Editing a minibinder against a VOC domain-containing protein

The target, a VOC domain-containing protein: MKPKRIWANLAVTDLTRTAKFYTALGFKRNGTHGSGELVSFSFGEAGFVINFFLNDVLKANLEIELADPHRAAEVVFTLSANGSETVDKWALEVEKAGGRLISRPSAFGEGYYGFLFADPDGHRFNVFHMDGL

The starting binder, 90 residues long: MDRFDRAQAEYNDIFEALMSDRKADARRAYRRHLRLLRKLGLGRSPKFQQIARDILAAIEAEQLNTIGSEAIYADIRLQGDLRRARRAAQ

In silico complex, binder last:
């Protein structure tokens, strides 16, 4: 298997809230999606895409109930940051934008500095800086 | 192979073309797909027509992330429609 691209698809309840949150954090929105049933954002230099679908749209194709990320872990996305100062700044920006800090910025082991947050729908992100990145 | 099996097979080929970096190939493949859906009475809903317009516009603008996201959404809608059409034909 040699896929050229990978996407993630996550469920949300309010597309306007989702778009506002990720735009406030400085992520690039992809297209307008005139149907009004998804918003899409790019992450990192490689352009990793997360699509945010309304719950019923995403559920229609999965043949299983959606996880509730407020109550149970589904996946954690990790974002690299360029320096510990950036990690600290992003923690403040996440809270201001309406996210929730699961942990505050701190060191973990040798050379790791980071924090964990949840977006407004409970989707979880780890933000870290590691020397040499 | 029945007509719905063929529509699924052609969609898979078209999905690969939509993921290509070549604008003209992607546009041709997607328009062929839309013609097949029309012949089968599929893809007529207003929401699907909006998806099709958004995909064609994103192809012209060379917005690969947008093409990919809309194609995933189109697949979600089409798979539901194909499953219903297969059951109704039995």
């Amino acid at each position: 298997m040699k896929p050229k691209r990978i996407w993630a698809n996550l469920a949300v309840t309010d597309l306007t809230r989702t778009a506002k949150f990720y735009t406030a954090l400085g992520f690039k929105r992809n297209g307008t999606h005139g149907s009004g049933e998804l918003v899409s954002f790019s992450f990192g230099e490689a352009g990793f895409v997360i699509n945010f679908f309304l719950n019923d749209v995403l559920k229609a194709n999965l043949e299983i109930e959606l996880a509730d990320p407020h109550r149970a872990a589904e996946v954690v996305f990790t974002l690299s940051a360029n320096g510990s100062e950036t990690v600290d700044k992003w923690a403040l920006e996440v809270e201001k934008a309406g996210g929730r800090l699961i942990s505050r910025p701190s060191a973990f082991g040798e050379g790791y500095y980071g924090f964990l947050f949840a977006d407004p729908d409970g989707h979880r992100f780890n933000v870290f800086h590691m020397d040499g990145l | 192979m029945d007509r719905f099996d063929r529509a699924q097979a052609e969609y898979n080929d078209i999905f690969e073309a939509l993921m290509s970096d070549r604008k003209a190939d992607a546009r041709r493949a997607y328009r062929r797909h839309l013609r097949l859906l029309r012949k089968l009475g599929l893809g007529r809903s207003p929401k699907f027509q909006q998806i099709a317009r958004d995909i064609l516009a994103a192809i012209e603008a060379e917005q690969l992330n947008t093409i990919g996201s809309e194609a995933i959404y189109a697949d979600i809608r089409l798979q539901g429609d194909l499953r219903r059409a297969r059951r109704a034909a039995q």

The target site combines strand residues such as Trp7 and Phe53, a helix bearing Val57 and Asn61, and a loop containing His33 and Glu37. The binder meets it mainly through helix 4, with additional contacts from helices 1 and 3. All structures and binding outcomes here are computed, not measured.

Each mutant is made by editing the incumbent, the best binder so far. Its edits carry forward only if it becomes the new incumbent.

Q: With Lys47→Arg, does the binder become less sticky toward the target?

A: No, it is predicted to become stickier, and this mutant is the new incumbent. Binder Lys47, in helix 3, forms a salt bridge with target Glu37, whereas the arginine has no consistent partner in this model. The contacts do not explain the gain.

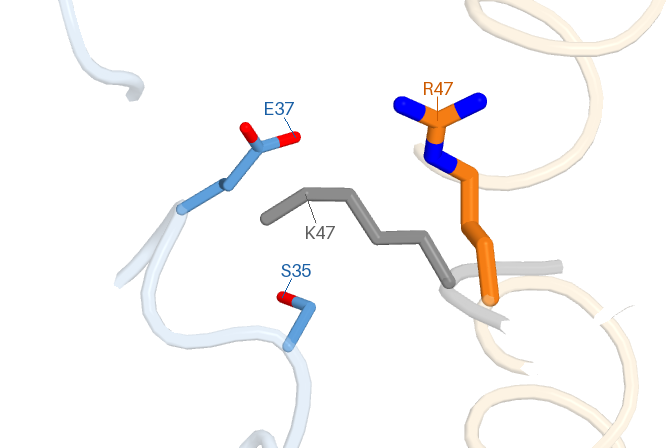
Lys47→Arg near target Ser35 and Glu37, with the old side chain gray, the new one orange and target residues blue. Only one of the repeated predictions is pictured each time, with dashes for its possible hydrogen bonds; some don't hold up in repeat predictions, and the text doesn't count them.

Q: What is the impact of Tyr73→Asn on binding strength?

A: Predicted strength falls sharply. Binder Tyr73, in helix 4, lies against target Ser35, Glu37, Leu38, Phe53 and Val57 and hydrogen-bonds to Glu37. The mutant cannot be placed reliably on the target. A small polar amide probably cannot cover the surface that the ring does.

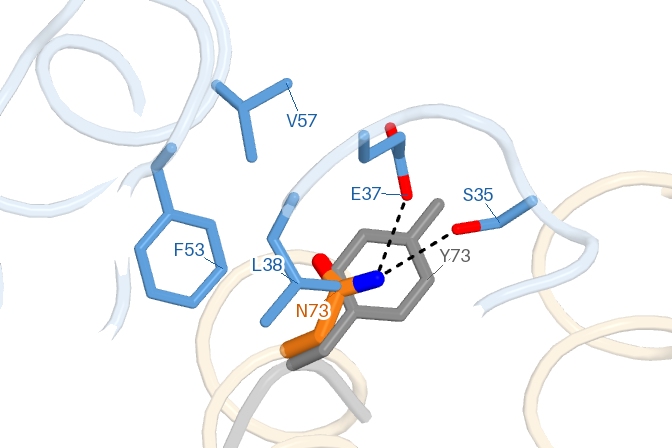
Tyr73→Asn with target Ser35, Glu37, Leu38, Phe53 and Val57.

Q: Which binds more strongly, the incumbent or a mutant with Leu64→Asp, Arg77→His and Gln79→Arg?

A: The incumbent is predicted to bind more strongly. Binder Asp64 gains a salt bridge with target Arg5, which leucine only grazes, while position 77 trades its salt bridge with target Glu37 for a hydrogen bond. Position 79 stays at the fringe of target Asn61. No single edit can be blamed.

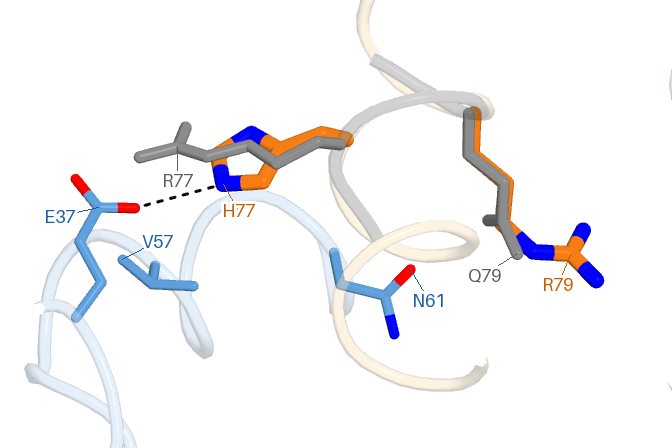
Arg77→His and Gln79→Arg with target Glu37, Val57 and Asn61.

Q: How does binding shift, if at all, with Leu64→Phe?

A: Predicted binding hardly shifts, so the incumbent stays. Both side chains merely brush target Arg5, suggesting that extra bulk finds little use here. A new salt bridge from binder Asp21 to that arginine brings no evident benefit.

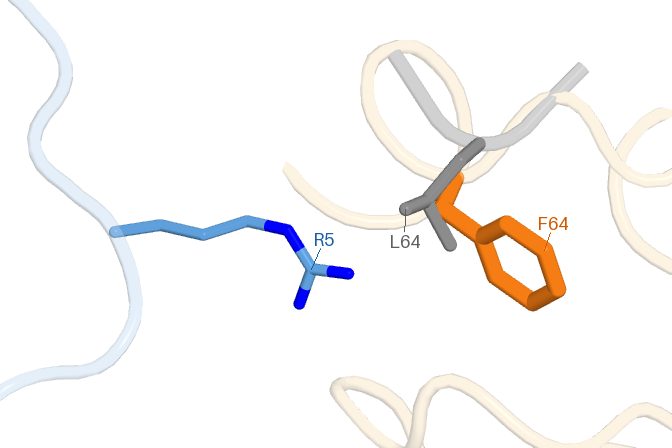
Leu64→Phe beside target Arg5.

Q: What does Tyr73→His do to binding?

A: Computed binding holds steady, and tyrosine is kept. Histidine preserves the hydrogen bond to target Glu37 and the packing against Leu38 and Phe53, while binder Arg47 gains a salt bridge to the same glutamate. Set beside asparagine, this suggests that an aromatic ring able to hydrogen-bond suits the position.

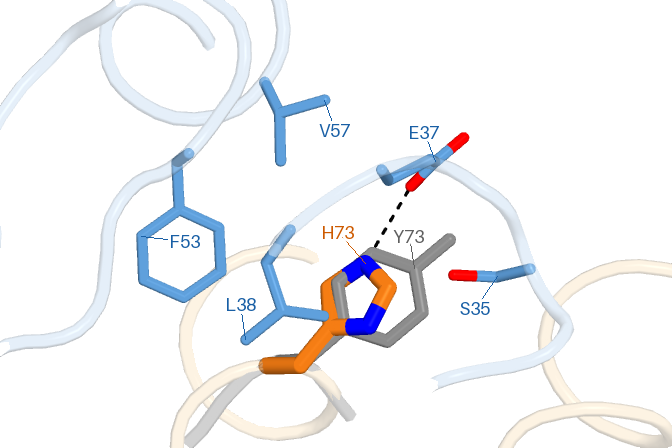
Tyr73→His with target Ser35, Glu37, Leu38, Phe53 and Val57.

Q: With Ile76→Lys, does the binder become less sticky?

A: Yes, far less sticky in the prediction. Binder Ile76 rests on target Phe53, Val57 and Asn61, and the lysine mutant yields no trustworthy bound arrangement. Burying a charge against this largely nonpolar patch is the likely cost.

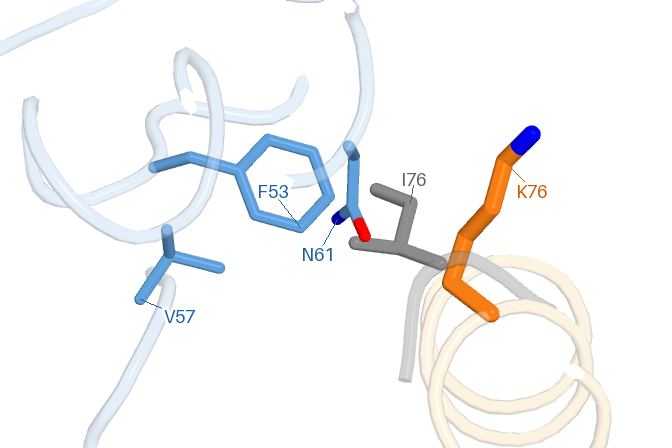
Ile76→Lys with target Phe53, Val57 and Asn61.

Q: What impact does Glu70→Tyr have on binding strength?

A: Modelled strength drops greatly. Binder Glu70 lies against target His33 and hydrogen-bonds to it. With tyrosine, the binder's placement becomes uncertain. The ring may crowd the target loop, or the carboxylate may be missed.

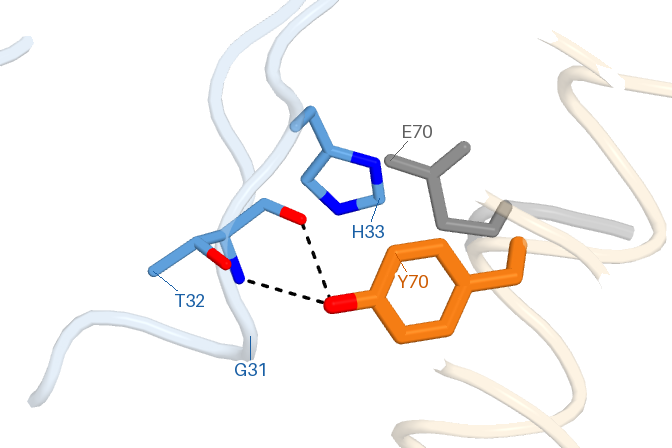
Glu70→Tyr with target Gly31, Thr32 and His33.

Q: How does Met19→Ala rank against the incumbent?

A: The incumbent is expected to bind more strongly. From helix 1, binder Met19 reaches target Arg5 and Trp7, and its backbone hydrogen-bonds to Arg5. Alanine keeps only a glancing contact with that arginine, and is probably too short to span the gap.

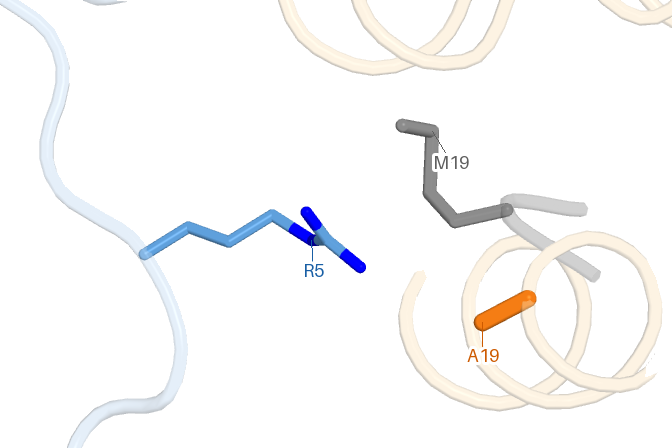
Met19→Ala near target Arg5, with the old binder laid onto the new pose.

Q: How does binding shift, if at all, with His33→Leu, Leu64→Val and Arg77→Met?

A: Predicted binding shifts far upward, and all three edits enter the incumbent. Binder position 77 gives up its salt bridge with target Glu37 and instead lays methionine against target Val57 and Asn61, while binder Arg47 pairs with the glutamate. The binder's own position 33, in helix 2, makes no lasting target contact either way, and position 64 still only skims target Arg5. The methionine's packing is a plausible contributor, but this mutant cannot separate the three edits.

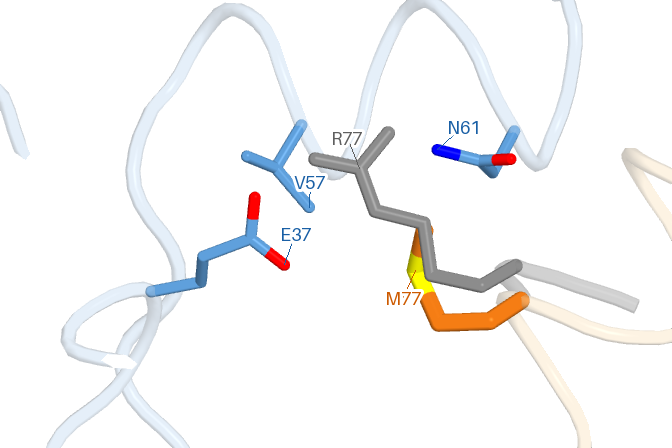
Arg77→Met with target Glu37, Val57 and Asn61.

Q: What does Met77→Lys do to binding?

A: It greatly weakens predicted binding. Lysine leaves target Val57 and Asn61 to form a salt bridge with Glu37, and binder Arg47 loses its own bridge there. This single edit suggests that nonpolar packing is worth more at position 77 than another positive charge competing for the glutamate.

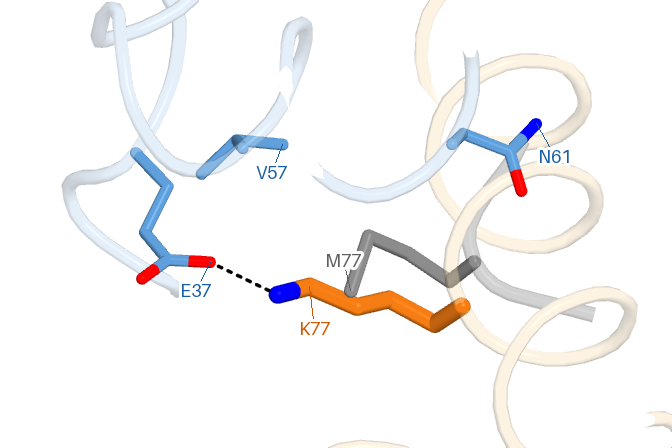
Met77→Lys with target Glu37, Val57 and Asn61.

Q: With Asn65→Asp, Tyr73→Leu and Met77→His, does the binder become less sticky?

A: Yes, it is modelled as less sticky. Binder position 65 loses its hydrogen bond to target Ser42, and position 73 loses those to target Ser35 and Glu37. Binder His77 turns from target Val57 and Asn61 toward Glu37. Any of these changes could contribute.

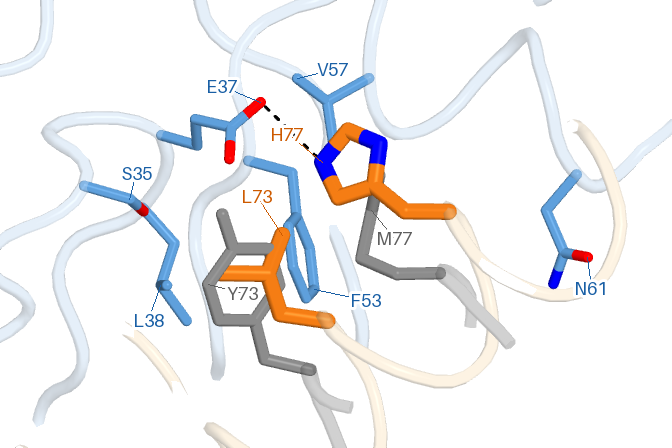
Tyr73→Leu and Met77→His with target Ser35, Glu37, Leu38, Phe53, Val57 and Asn61.

Q: What is the impact of Gln63→Asp on binding strength?

A: Computed strength decreases. Gln63, in a binder loop, has no regular target contact, and aspartate scarcely reaches target Gly31. Nearby, binder Ser69 loses hydrogen bonds to target His33 and Ser40, so the cost may come indirectly, through the seating of helix 4.

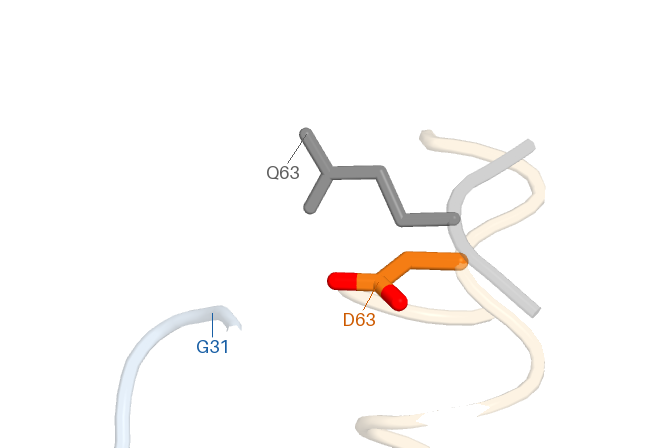
Gln63→Asp near target Gly31.

Q: Which binds more strongly, the incumbent or a mutant with Arg47→Gln, Tyr73→Leu and Gln79→Arg?

A: The incumbent, by a wide predicted margin. Target Glu37 loses both the salt bridge from binder position 47 and the hydrogen bond from position 73, although leucine still covers target Leu38 and Phe53. Position 79 loses its faint contact with the target. Stripping the glutamate of polar partners may matter, but the edits are not isolated.

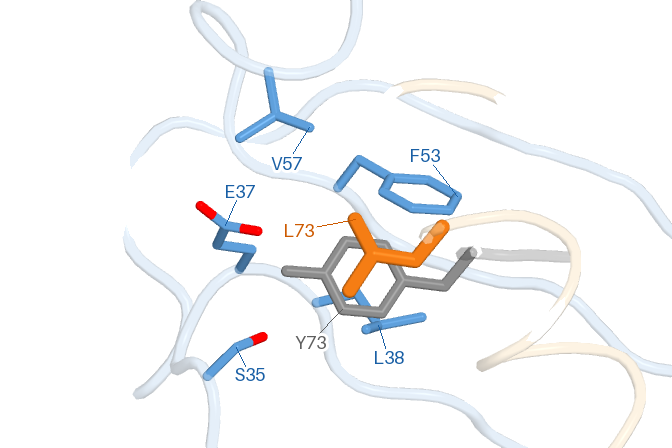
Tyr73→Leu with target Ser35, Glu37, Leu38, Phe53 and Val57.

Q: How does binding shift, if at all, with Asn65→Gln?

A: It shifts downward in the prediction. The longer amide still touches target Val49, but hydrogen-bonds to the backbone of target Gly47 instead of to Ser42. Binder Thr66 also loses its bond to the backbone of target Gly31. Asparagine's shorter reach seems to fit this polar network better.

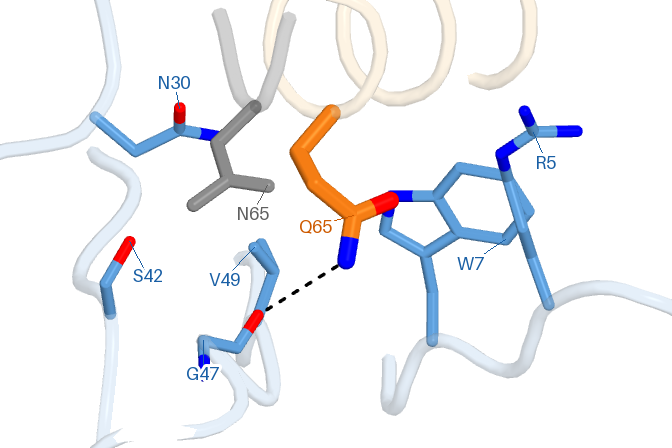
Asn65→Gln with target residues including Asn30, Ser42, Gly47 and Val49.

Q: What does Asp54→Glu do to binding?

A: Nothing notable is predicted, and aspartate stays. Binder Asp54, in helix 3, hydrogen-bonds to the backbone of target Gly34. Glutamate keeps that bond and adds both packing and a backbone hydrogen bond at target His33. Ordering a more flexible side chain may offset the added contacts.

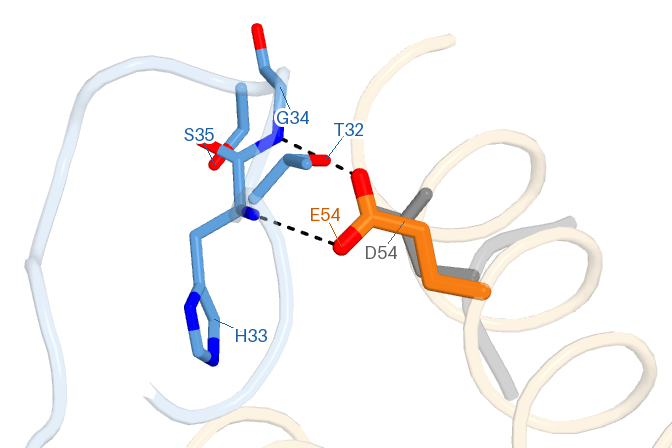
Asp54→Glu with target Thr32, His33, Gly34 and Ser35.

Q: With Arg87→Pro, does the binder become less sticky?

A: Yes, it is expected to be less sticky. Binder Arg87, near the end of helix 4, forms a salt bridge with target Glu63. Proline makes no lasting contact, though binder Arg83 takes over the bridge. Proline lacks the backbone hydrogen that helps hold a helix together, so the cost may be structural.

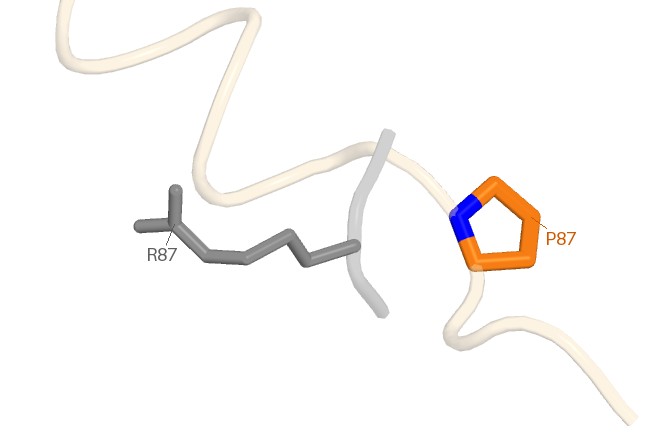
Arg87→Pro, with the old binder laid onto the new pose and no target residue close enough to draw.

Q: What impact do Phe15→Val, Gln50→His and Gln79→Thr have on binding strength?

A: Predicted strength decreases steeply. Binder Phe15 leans on target Trp7, a contact that valine loses. Position 50 still meets target Gly34 and Ser35, and position 79 remains peripheral. The lost aromatic packing is one suspect, but the edits come together, and binder Asn65, Thr66 and Ser69 also change their hydrogen bonding.

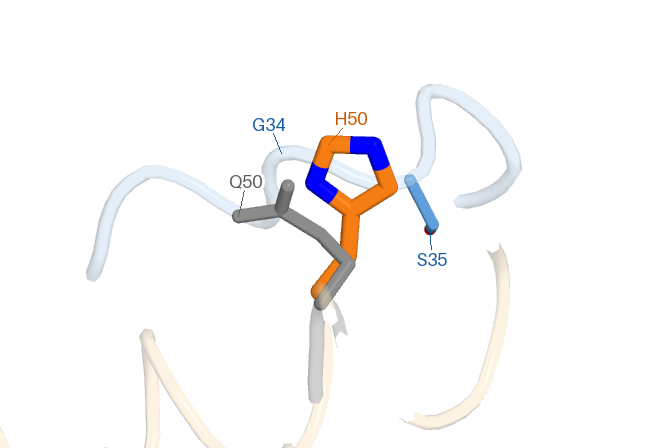
Gln50→His with target Gly34 and Ser35.

Q: How does a mutant with Ile72→Val, Ile76→Leu and Arg87→Lys rank against the incumbent?

A: They look equivalent in the prediction, so the incumbent stays. Binder Val72 retains contact with target Trp7, and binder Leu76 with target Phe53 and Leu62, as might be expected of similar nonpolar side chains. The salt bridge to target Glu63 again passes from binder position 87 to Arg83, suggesting that this handover alone does not explain the proline result.

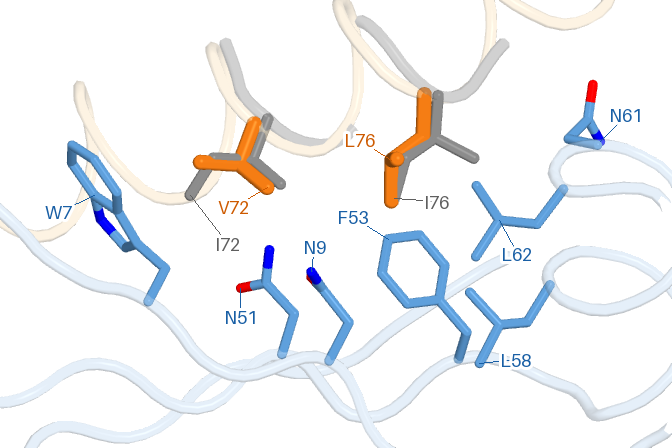
Ile76→Leu and Ile72→Val with target residues including Trp7, Phe53 and Leu62.

Q: How does binding shift, if at all, with Arg47→Ala, Gly80→Asn and Arg83→Lys?

A: Modelled binding shifts far downward. Alanine removes the salt bridge to target Glu37. Asparagine presses on target Ala60, where glycine only skirts Asn61, and lysine exchanges a hydrogen bond to the backbone of target Asn61 for a salt bridge with Glu63. Binder Ile76 and Met77 lose contact with target Leu62 and Val57, respectively. Added bulk at position 80 may pry the helices apart, though no edit is tested alone.

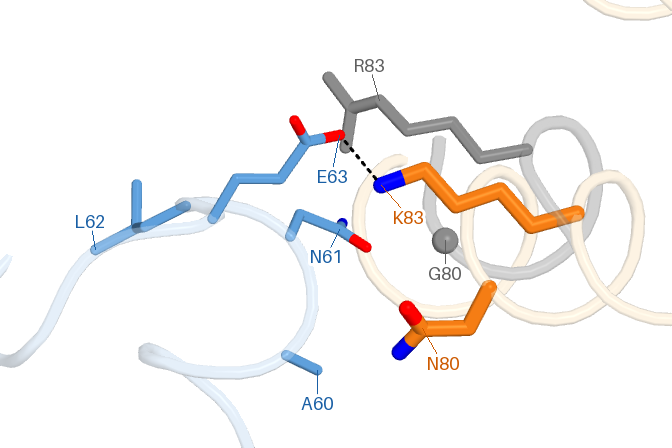
Arg83→Lys and Gly80→Asn with target Ala60, Asn61, Leu62 and Glu63.

The best design overall carries Lys47→Arg, His33→Leu, Leu64→Val and Arg77→Met, and is predicted to bind far better than the start, with a confidently modelled interface.

Its sequence: MDRFDRAQAEYNDIFEALMSDRKADARRAYRRLLRLLRKLGLGRSPRFQQIARDILAAIEAEQVNTIGSEAIYADIMLQGDLRRARRAAQ

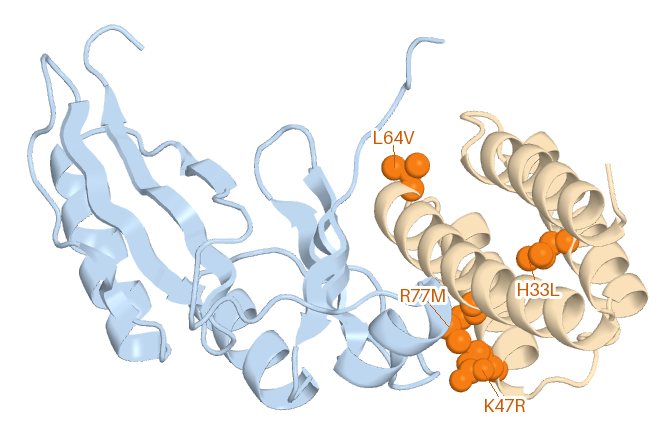
The final complex, with the target pale blue, the binder pale orange and side chains that differ from the start as orange spheres.

The predictions favor a binder whose helix 4 presents a nonpolar face to this target. Aliphatic side chains at binder positions 72 and 76 cover target Trp7, Phe53 and Leu62, with some latitude in shape, and methionine at 77 reaches target Val57 and Asn61. Position 73 does best with a hydrogen-bonding ring, tyrosine or histidine. From helix 1, binder Phe15 and Met19 extend the packing over target Trp7 and Arg5.

Around that core, the favored design pairs binder Asn65 with target Ser42, binder Ser69 with target His33, Ser40 and Asn51, binder Glu70 with target His33, and binder Arg47 with target Glu37. Binder position 54 accepts either acidic residue, and position 64 tolerates different nonpolar ones.

In the binder, the predictions argue against lysine at 76 or 77, asparagine at 73, tyrosine at 70, glutamine at 65, aspartate at 63, alanine at 19 and proline at 87. A new salt bridge is not a reliable gain here, especially when it comes at the expense of nonpolar packing.